Researcher: The target is a putative phosphatase from Alteromonadales, possibly one domain of it. Its sequence, numbered from the first residue shown: MNIHPFETLALSNGAKLLFTPCPGTKAVNLEQSILQLKQQGVSMLLTLMFDKEMLENNAIKLPLLCHKYKIQWLQLPIIDDEAPQEAFHQEWQKKKDRILNEIKNKGVVAVHCKGGTGRTGTVISLLLLQLGWSADKIKQEVQLIKPKALRIQKQINYLNSQLKNSADKF
The starting nanobody, numbered sequentially rather than by an antibody scheme: QVQLQESGGGLVQPGGSLRLSCAASGSIDDILLTGWYRQAPGKQRELVAAIFSSGYTYYADSVKGRFTISRDNAKNTVYLQMNSLKPEDTAVYYCTALDEDTQKLYWGQGTQVTVSS

Modeller: Everything concluded here about binding, structures and outcomes alike, rests on computational prediction, not on measurement.

Researcher: Q103→N: keep or toss, binding-wise?

Modeller: Toss; predicted binding worsens by a wide margin, so the starting design stays the baseline. Q103 is in CDR3. Its side chain hydrogen-bonds to the backbone of target W73 and lies against Q72, while its own backbone hydrogen-bonds to H67. With N103 the model finds no placement it trusts. Asparagine has the same amide on a shorter side chain, so length probably matters here.

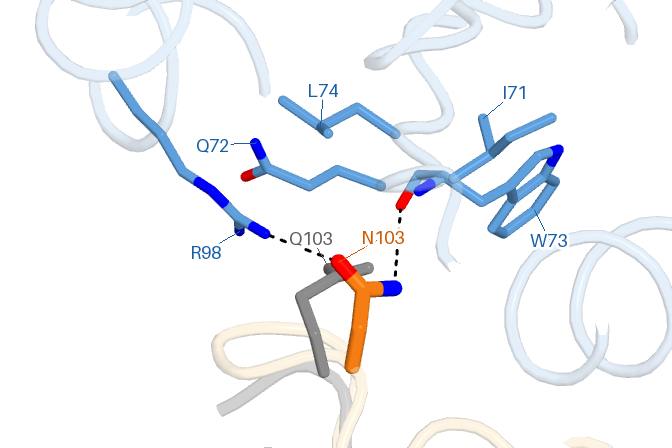
Q103→N in close-up, with the old side chain gray, the new one orange and target residues, including Q72, W73 and R98, blue. Here and below, any dashes link polar atoms that lie close in one sampled model; some don't hold up in repeat predictions, and the text doesn't count them.

Researcher: In which direction does Y56→F + E100→W push binding?

Modeller: Downward, and far, by prediction; the baseline is unchanged. In CDR2, Y56 touches target D51, K52 and L55. In CDR3, E100 forms a salt bridge with K95, although the like-charged E91 is close. Neither new side chain gets a dependable position. Tryptophan cannot replace the salt bridge, which may contribute, but the pair doesn't show which change does the harm.

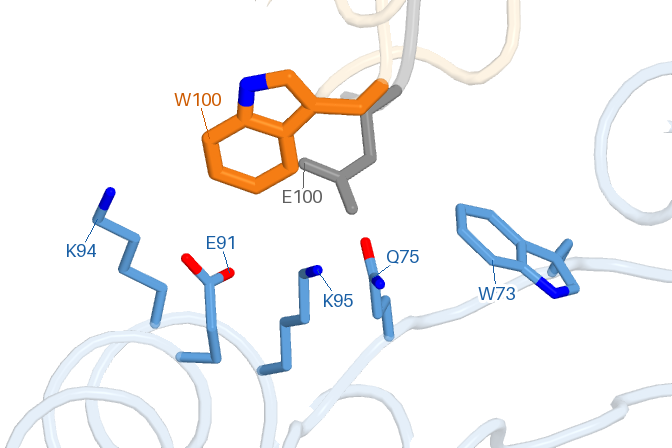
The E100→W change, shown with target residues W73, Q75, E91, K94 and K95.

Researcher: We are deciding which designs to keep. Should the L33→I + L98→V candidate bind worse than the baseline?

Modeller: Yes, much worse, according to the prediction, so it is dropped. L33 in CDR1 rests on target P63 and L64; L98 in CDR3 rests on P63 and H67. The candidate's interface can't be modelled with confidence. Both replacements are still hydrophobic, so side-chain shape or size may be what matters, though the two effects can't be separated.

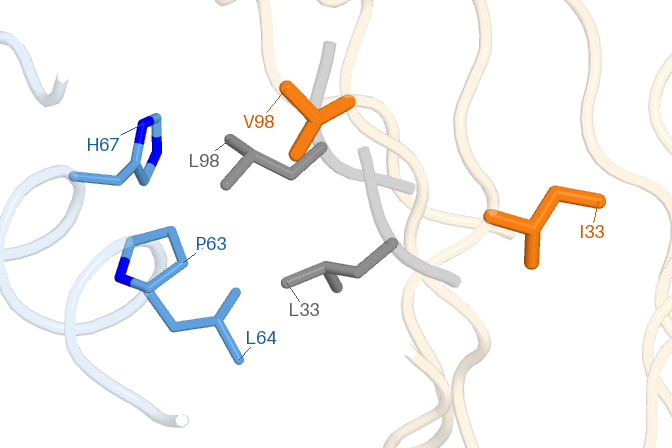
L33→I and L98→V, with the variant laid onto the earlier design's pose near target P63, L64 and H67.

Researcher: Would L33→D make the binder better?

Modeller: Probably not; it looks far worse, and the baseline holds. The leucine sits against P63 and L64, both nonpolar. The model can't settle on a position for D33. The likely reason is that a negative charge is poorly suited to a greasy surface.

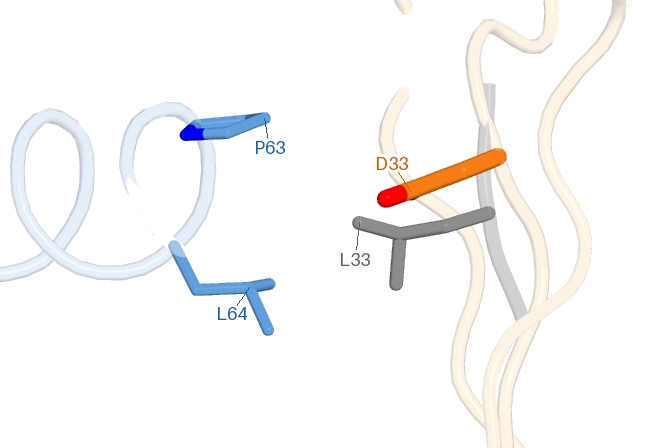
L33→D beside target residues P63 and L64.

Researcher: What happens to binding with L33→D + D101→S?

Modeller: It likely goes down, again by a lot, and the baseline stays. D101, in CDR3, makes a salt bridge and a backbone hydrogen bond to target R98, while L33 covers P63 and L64. Neither D33 nor S101 is placed reliably. L33→D alone is already predicted to be very damaging, so this candidate says little about D101→S.

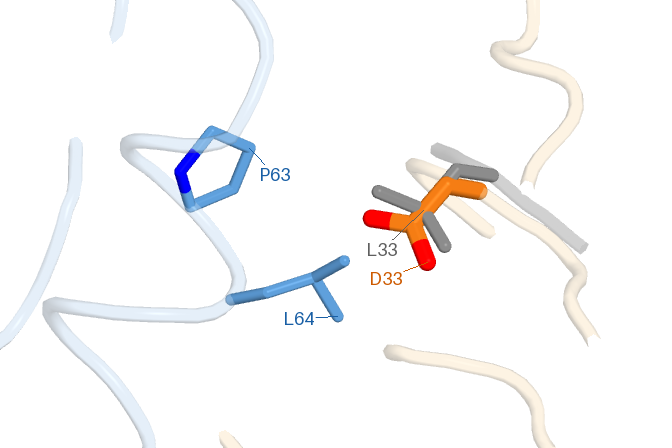
The L33→D part of the double change, with target P63 and L64.

Researcher: Is binding impaired by L33→N?

Modeller: Yes, badly impaired in the prediction; this one isn't carried forward. The leucine's contacts with P63 and L64 give way to an asparagine with no reliable position. Asparagine is uncharged, so polarity alone may be enough to spoil this spot.

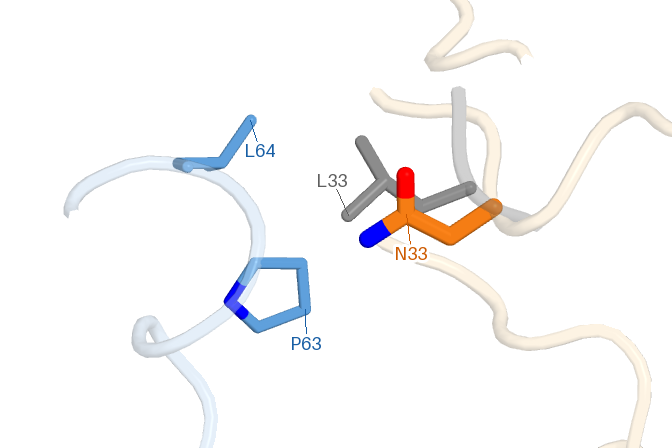
L33→N in close-up, with target P63 and L64.

Researcher: Y56→F + L98→S: keep or toss?

Modeller: Either; predicted binding is about the same, so the baseline stays as it is. F56 keeps the tyrosine's contacts with D51, K52 and L55 and adds I60. S98 loses L98's contact with P63 but hydrogen-bonds to H67. Nearby, Y37 gains L64, F52 gains D51, and Y58 trades K61 for L55. Q103's backbone bond to H67 and L105's contact with H67 disappear. Gains and losses may roughly cancel.

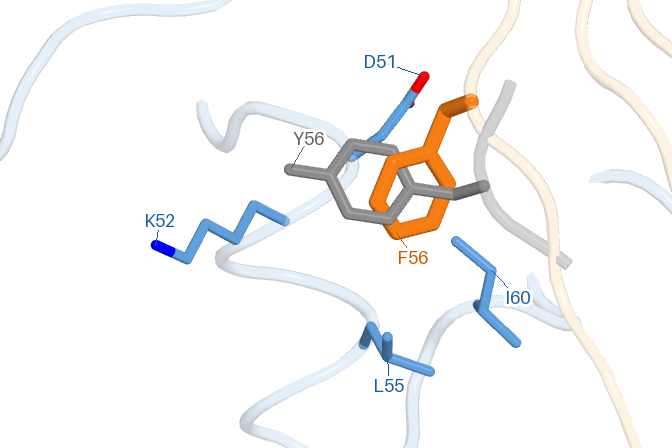
The Y56→F change near target D51, K52, L55 and I60.

Researcher: In which direction does F52→W + Y56→D push binding?

Modeller: Downward, by a large predicted step, so the candidate is set aside. Both residues are in CDR2: F52 touches target I60, and Y56 touches D51, K52 and L55. The model is unsure where either replacement goes. An aspartate at 56 would bring negative charge near D51, a plausible problem, but tryptophan's share is unknown.

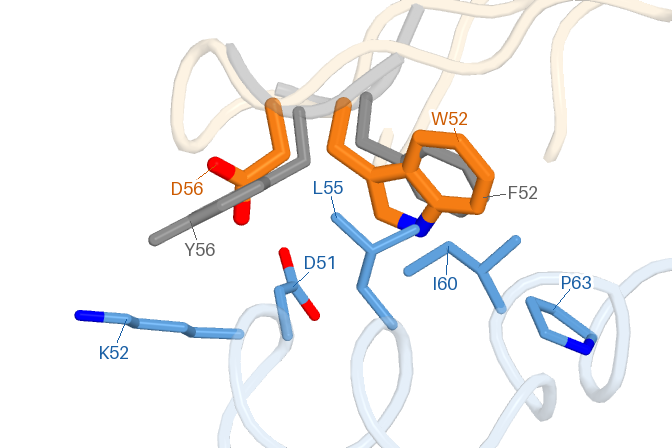
F52→W and Y56→D, with target D51, K52, L55, I60 and P63.

Researcher: Should the D101→S candidate bind worse than the baseline?

Modeller: No, it is predicted to bind better, and it becomes the new baseline. That is notable, because D101's salt bridge and backbone hydrogen bond to R98 are both lost, leaving S101 only a slight contact with that arginine. The backbone bond to H67 now comes from L105 instead of Q103. These contacts don't explain the gain.

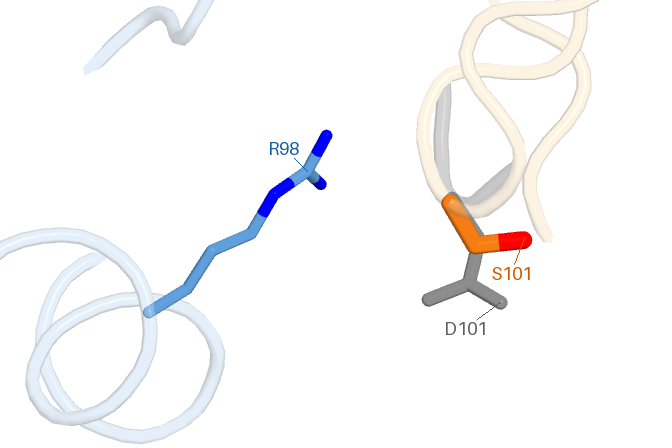
D101→S, shown with target R98.

Researcher: Would L33→N + F52→I make the binder better?

Modeller: Probably not; it looks far worse, and the D101→S design remains the baseline. There, L33 touches L64 and F52 touches I60. Neither N33 nor I52 has a trustworthy position. L33→N was also predicted to be very harmful by itself, so polarity at 33 is a likely contributor; the effect of F52→I stays open.

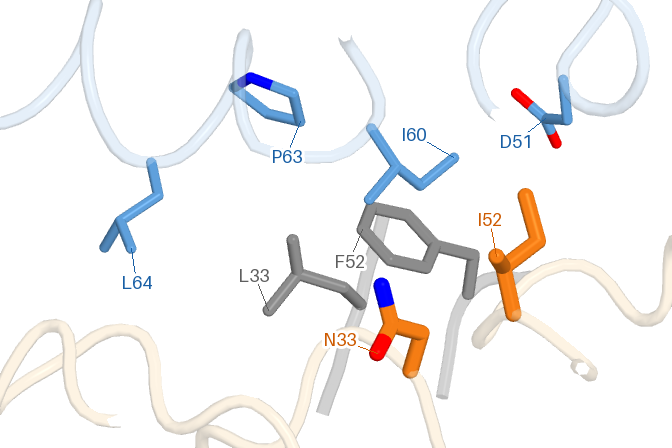
L33→N and F52→I, with target D51, I60, P63 and L64.

Researcher: What happens to binding with Q103→D?

Modeller: It likely goes down a long way, so the baseline is kept. Q103's side chain now contacts Q72 and R98 and hydrogen-bonds to W73's backbone. D103 loses that bond and makes only marginal contact with H67, I71, Q72, W73 and R98. F52 gains P63 and E100 gains contact with K95, but L105's backbone bond to H67 goes. Aspartate is shorter than glutamine and lacks its amide, which may explain the loss.

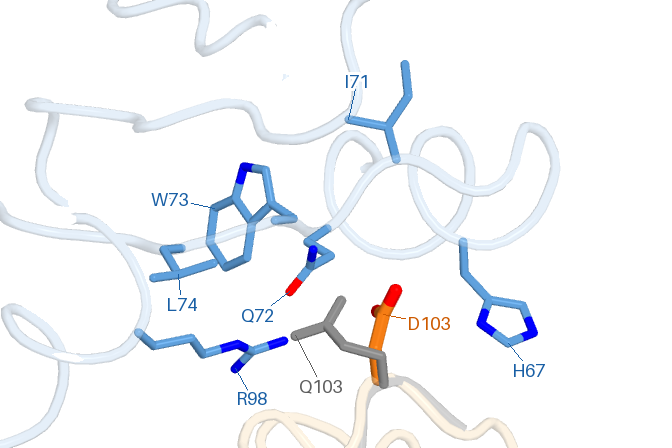
Q103→D, with target H67, I71, Q72, W73, L74 and R98.

Researcher: Is binding impaired by F52→Y + Y56→V?

Modeller: Not at all; predicted binding is enhanced, and this pair joins D101→S in the new baseline. Y52 keeps F52's contact with I60, adds P63, and its side chain hydrogen-bonds to I60's backbone. V56 gives up K52 but keeps D51 and L55 and gains I60. The added hydroxyl at 52 may help, though the pair can't divide the credit.

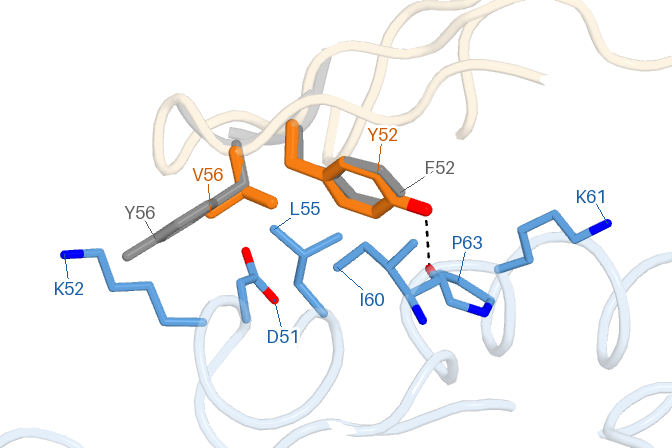
F52→Y and Y56→V, with target D51, K52, L55, I60, K61 and P63.

Researcher: S101→D + Q103→N, which restores the aspartate at 101: keep or toss?

Modeller: Toss; predicted binding worsens greatly, and the baseline stands. Yet the contacts look sound. D101 keeps S101's backbone hydrogen bond to R98. N103 keeps the contact with Q72 and the side-chain bond to W73's backbone, and adds a backbone bond to H67. The contacts therefore don't account for the drop, nor do they show which change causes it.

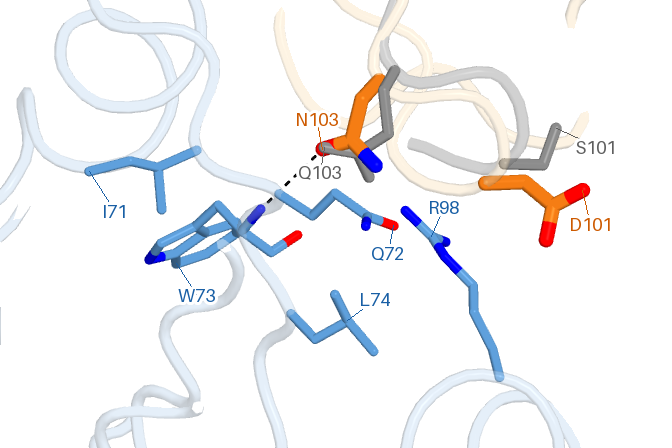
S101→D and Q103→N, with target I71, Q72, W73, L74 and R98.

Researcher: In which direction does I28→T + T34→I + E100→D push binding?

Modeller: Upward, by prediction, so all three changes enter the new baseline. Residues 28 and 34, both in CDR1, have no steady target contact before or after. D100 keeps E100's salt bridge with K95 and its closeness to E91. L32 and Y52 each lose contact with P63. Nothing in these contacts explains the improvement, and no single change can claim it.

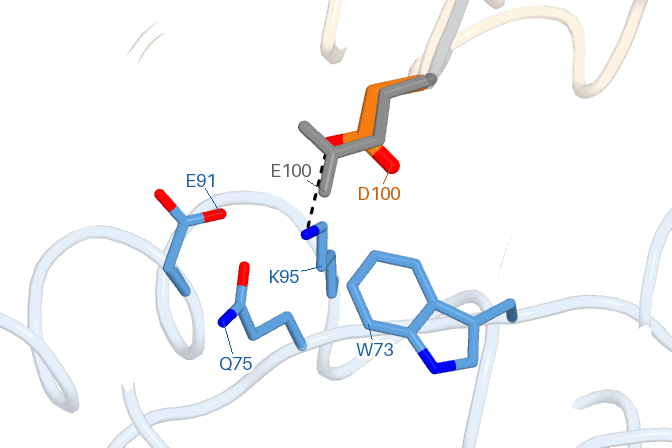
The E100→D change, with target W73, Q75, E91 and K95.

Researcher: Should the L98→I + D100→Y candidate bind worse than the baseline?

Modeller: Yes, far worse in the prediction, so it is rejected. I98 keeps H67 but loses P63. Y100 gives up the salt bridge with K95, though it touches W73, L74 and K95 and its side chain hydrogen-bonds to Q75's backbone. L32 regains P63. Losing the charge pairing may cost more than the new contacts return, but L98→I could share the blame.

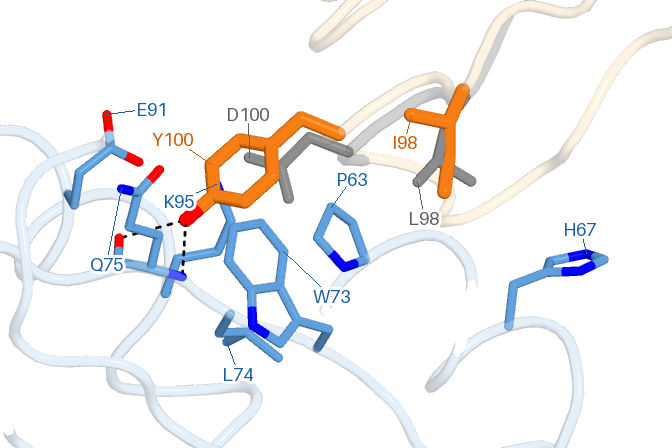
L98→I and D100→Y, with target P63, H67, W73, L74, Q75, E91 and K95.

Researcher: Would L33→I, on its own, make the binder better?

Modeller: Probably not; it looks worse, though the predicted drop is smaller than with D or N here. The baseline is retained. I33 touches P63 and L64 just as L33 does, so the contact list doesn't explain the loss. Isoleucine branches closer to the backbone, and that difference in shape may matter.

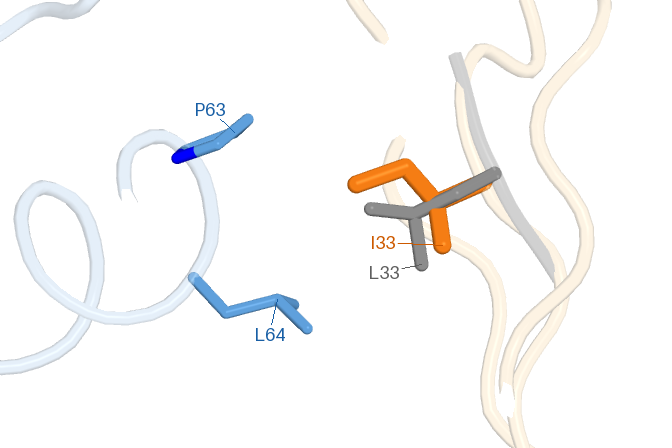
L33→I, with target P63 and L64.

Researcher: Which design is best overall, then?

Modeller: The one carrying I28→T, T34→I, F52→Y, Y56→V, E100→D and D101→S, predicted to bind far better than the start: QVQLQESGGGLVQPGGSLRLSCAASGSTDDILLIGWYRQAPGKQRELVAAIYSSGVTYYADSVKGRFTISRDNAKNTVYLQMNSLKPEDTAVYYCTALDDSTQKLYWGQGTQVTVSS

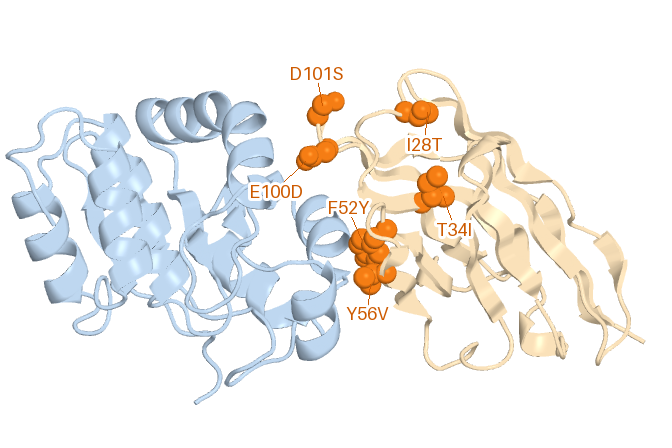
The whole final complex, with the target pale blue, the binder pale orange and the side chains that differ from the start as orange spheres.

Researcher: What does this target want from a binder?

Modeller: The predictions favor a hydrophobic centre over I60, P63, L64 and H67, with a few well-placed polar contacts around it.

Position 33 wants leucine: aspartate, asparagine and isoleucine each look worse alone. Position 103 wants glutamine, whose side chain reaches W73's backbone; asparagine and aspartate each look far worse alone.

At 52, an aromatic that can also hydrogen-bond to I60's backbone looks good, but tyrosine was only tested alongside V56. Position 56 accepts valine or phenylalanine in pairs that gain or hold steady; aspartate appears only in a losing pair, so it is best avoided, with some doubt.

Position 100 seems to want an acid facing K95, since tryptophan and tyrosine appear only in losing pairs. Leucine is the safer choice at 98: valine and isoleucine sit in losing pairs, yet serine sits in a neutral one. At 101, serine beats aspartate when tested alone, so a salt bridge visible in a model is no guarantee of better predicted binding.

S54, which hydrogen-bonds to D51, and L47, Y58 and L105, which add contacts around I60, K61, L64 and H67, were never varied. Keeping them is sensible but untested.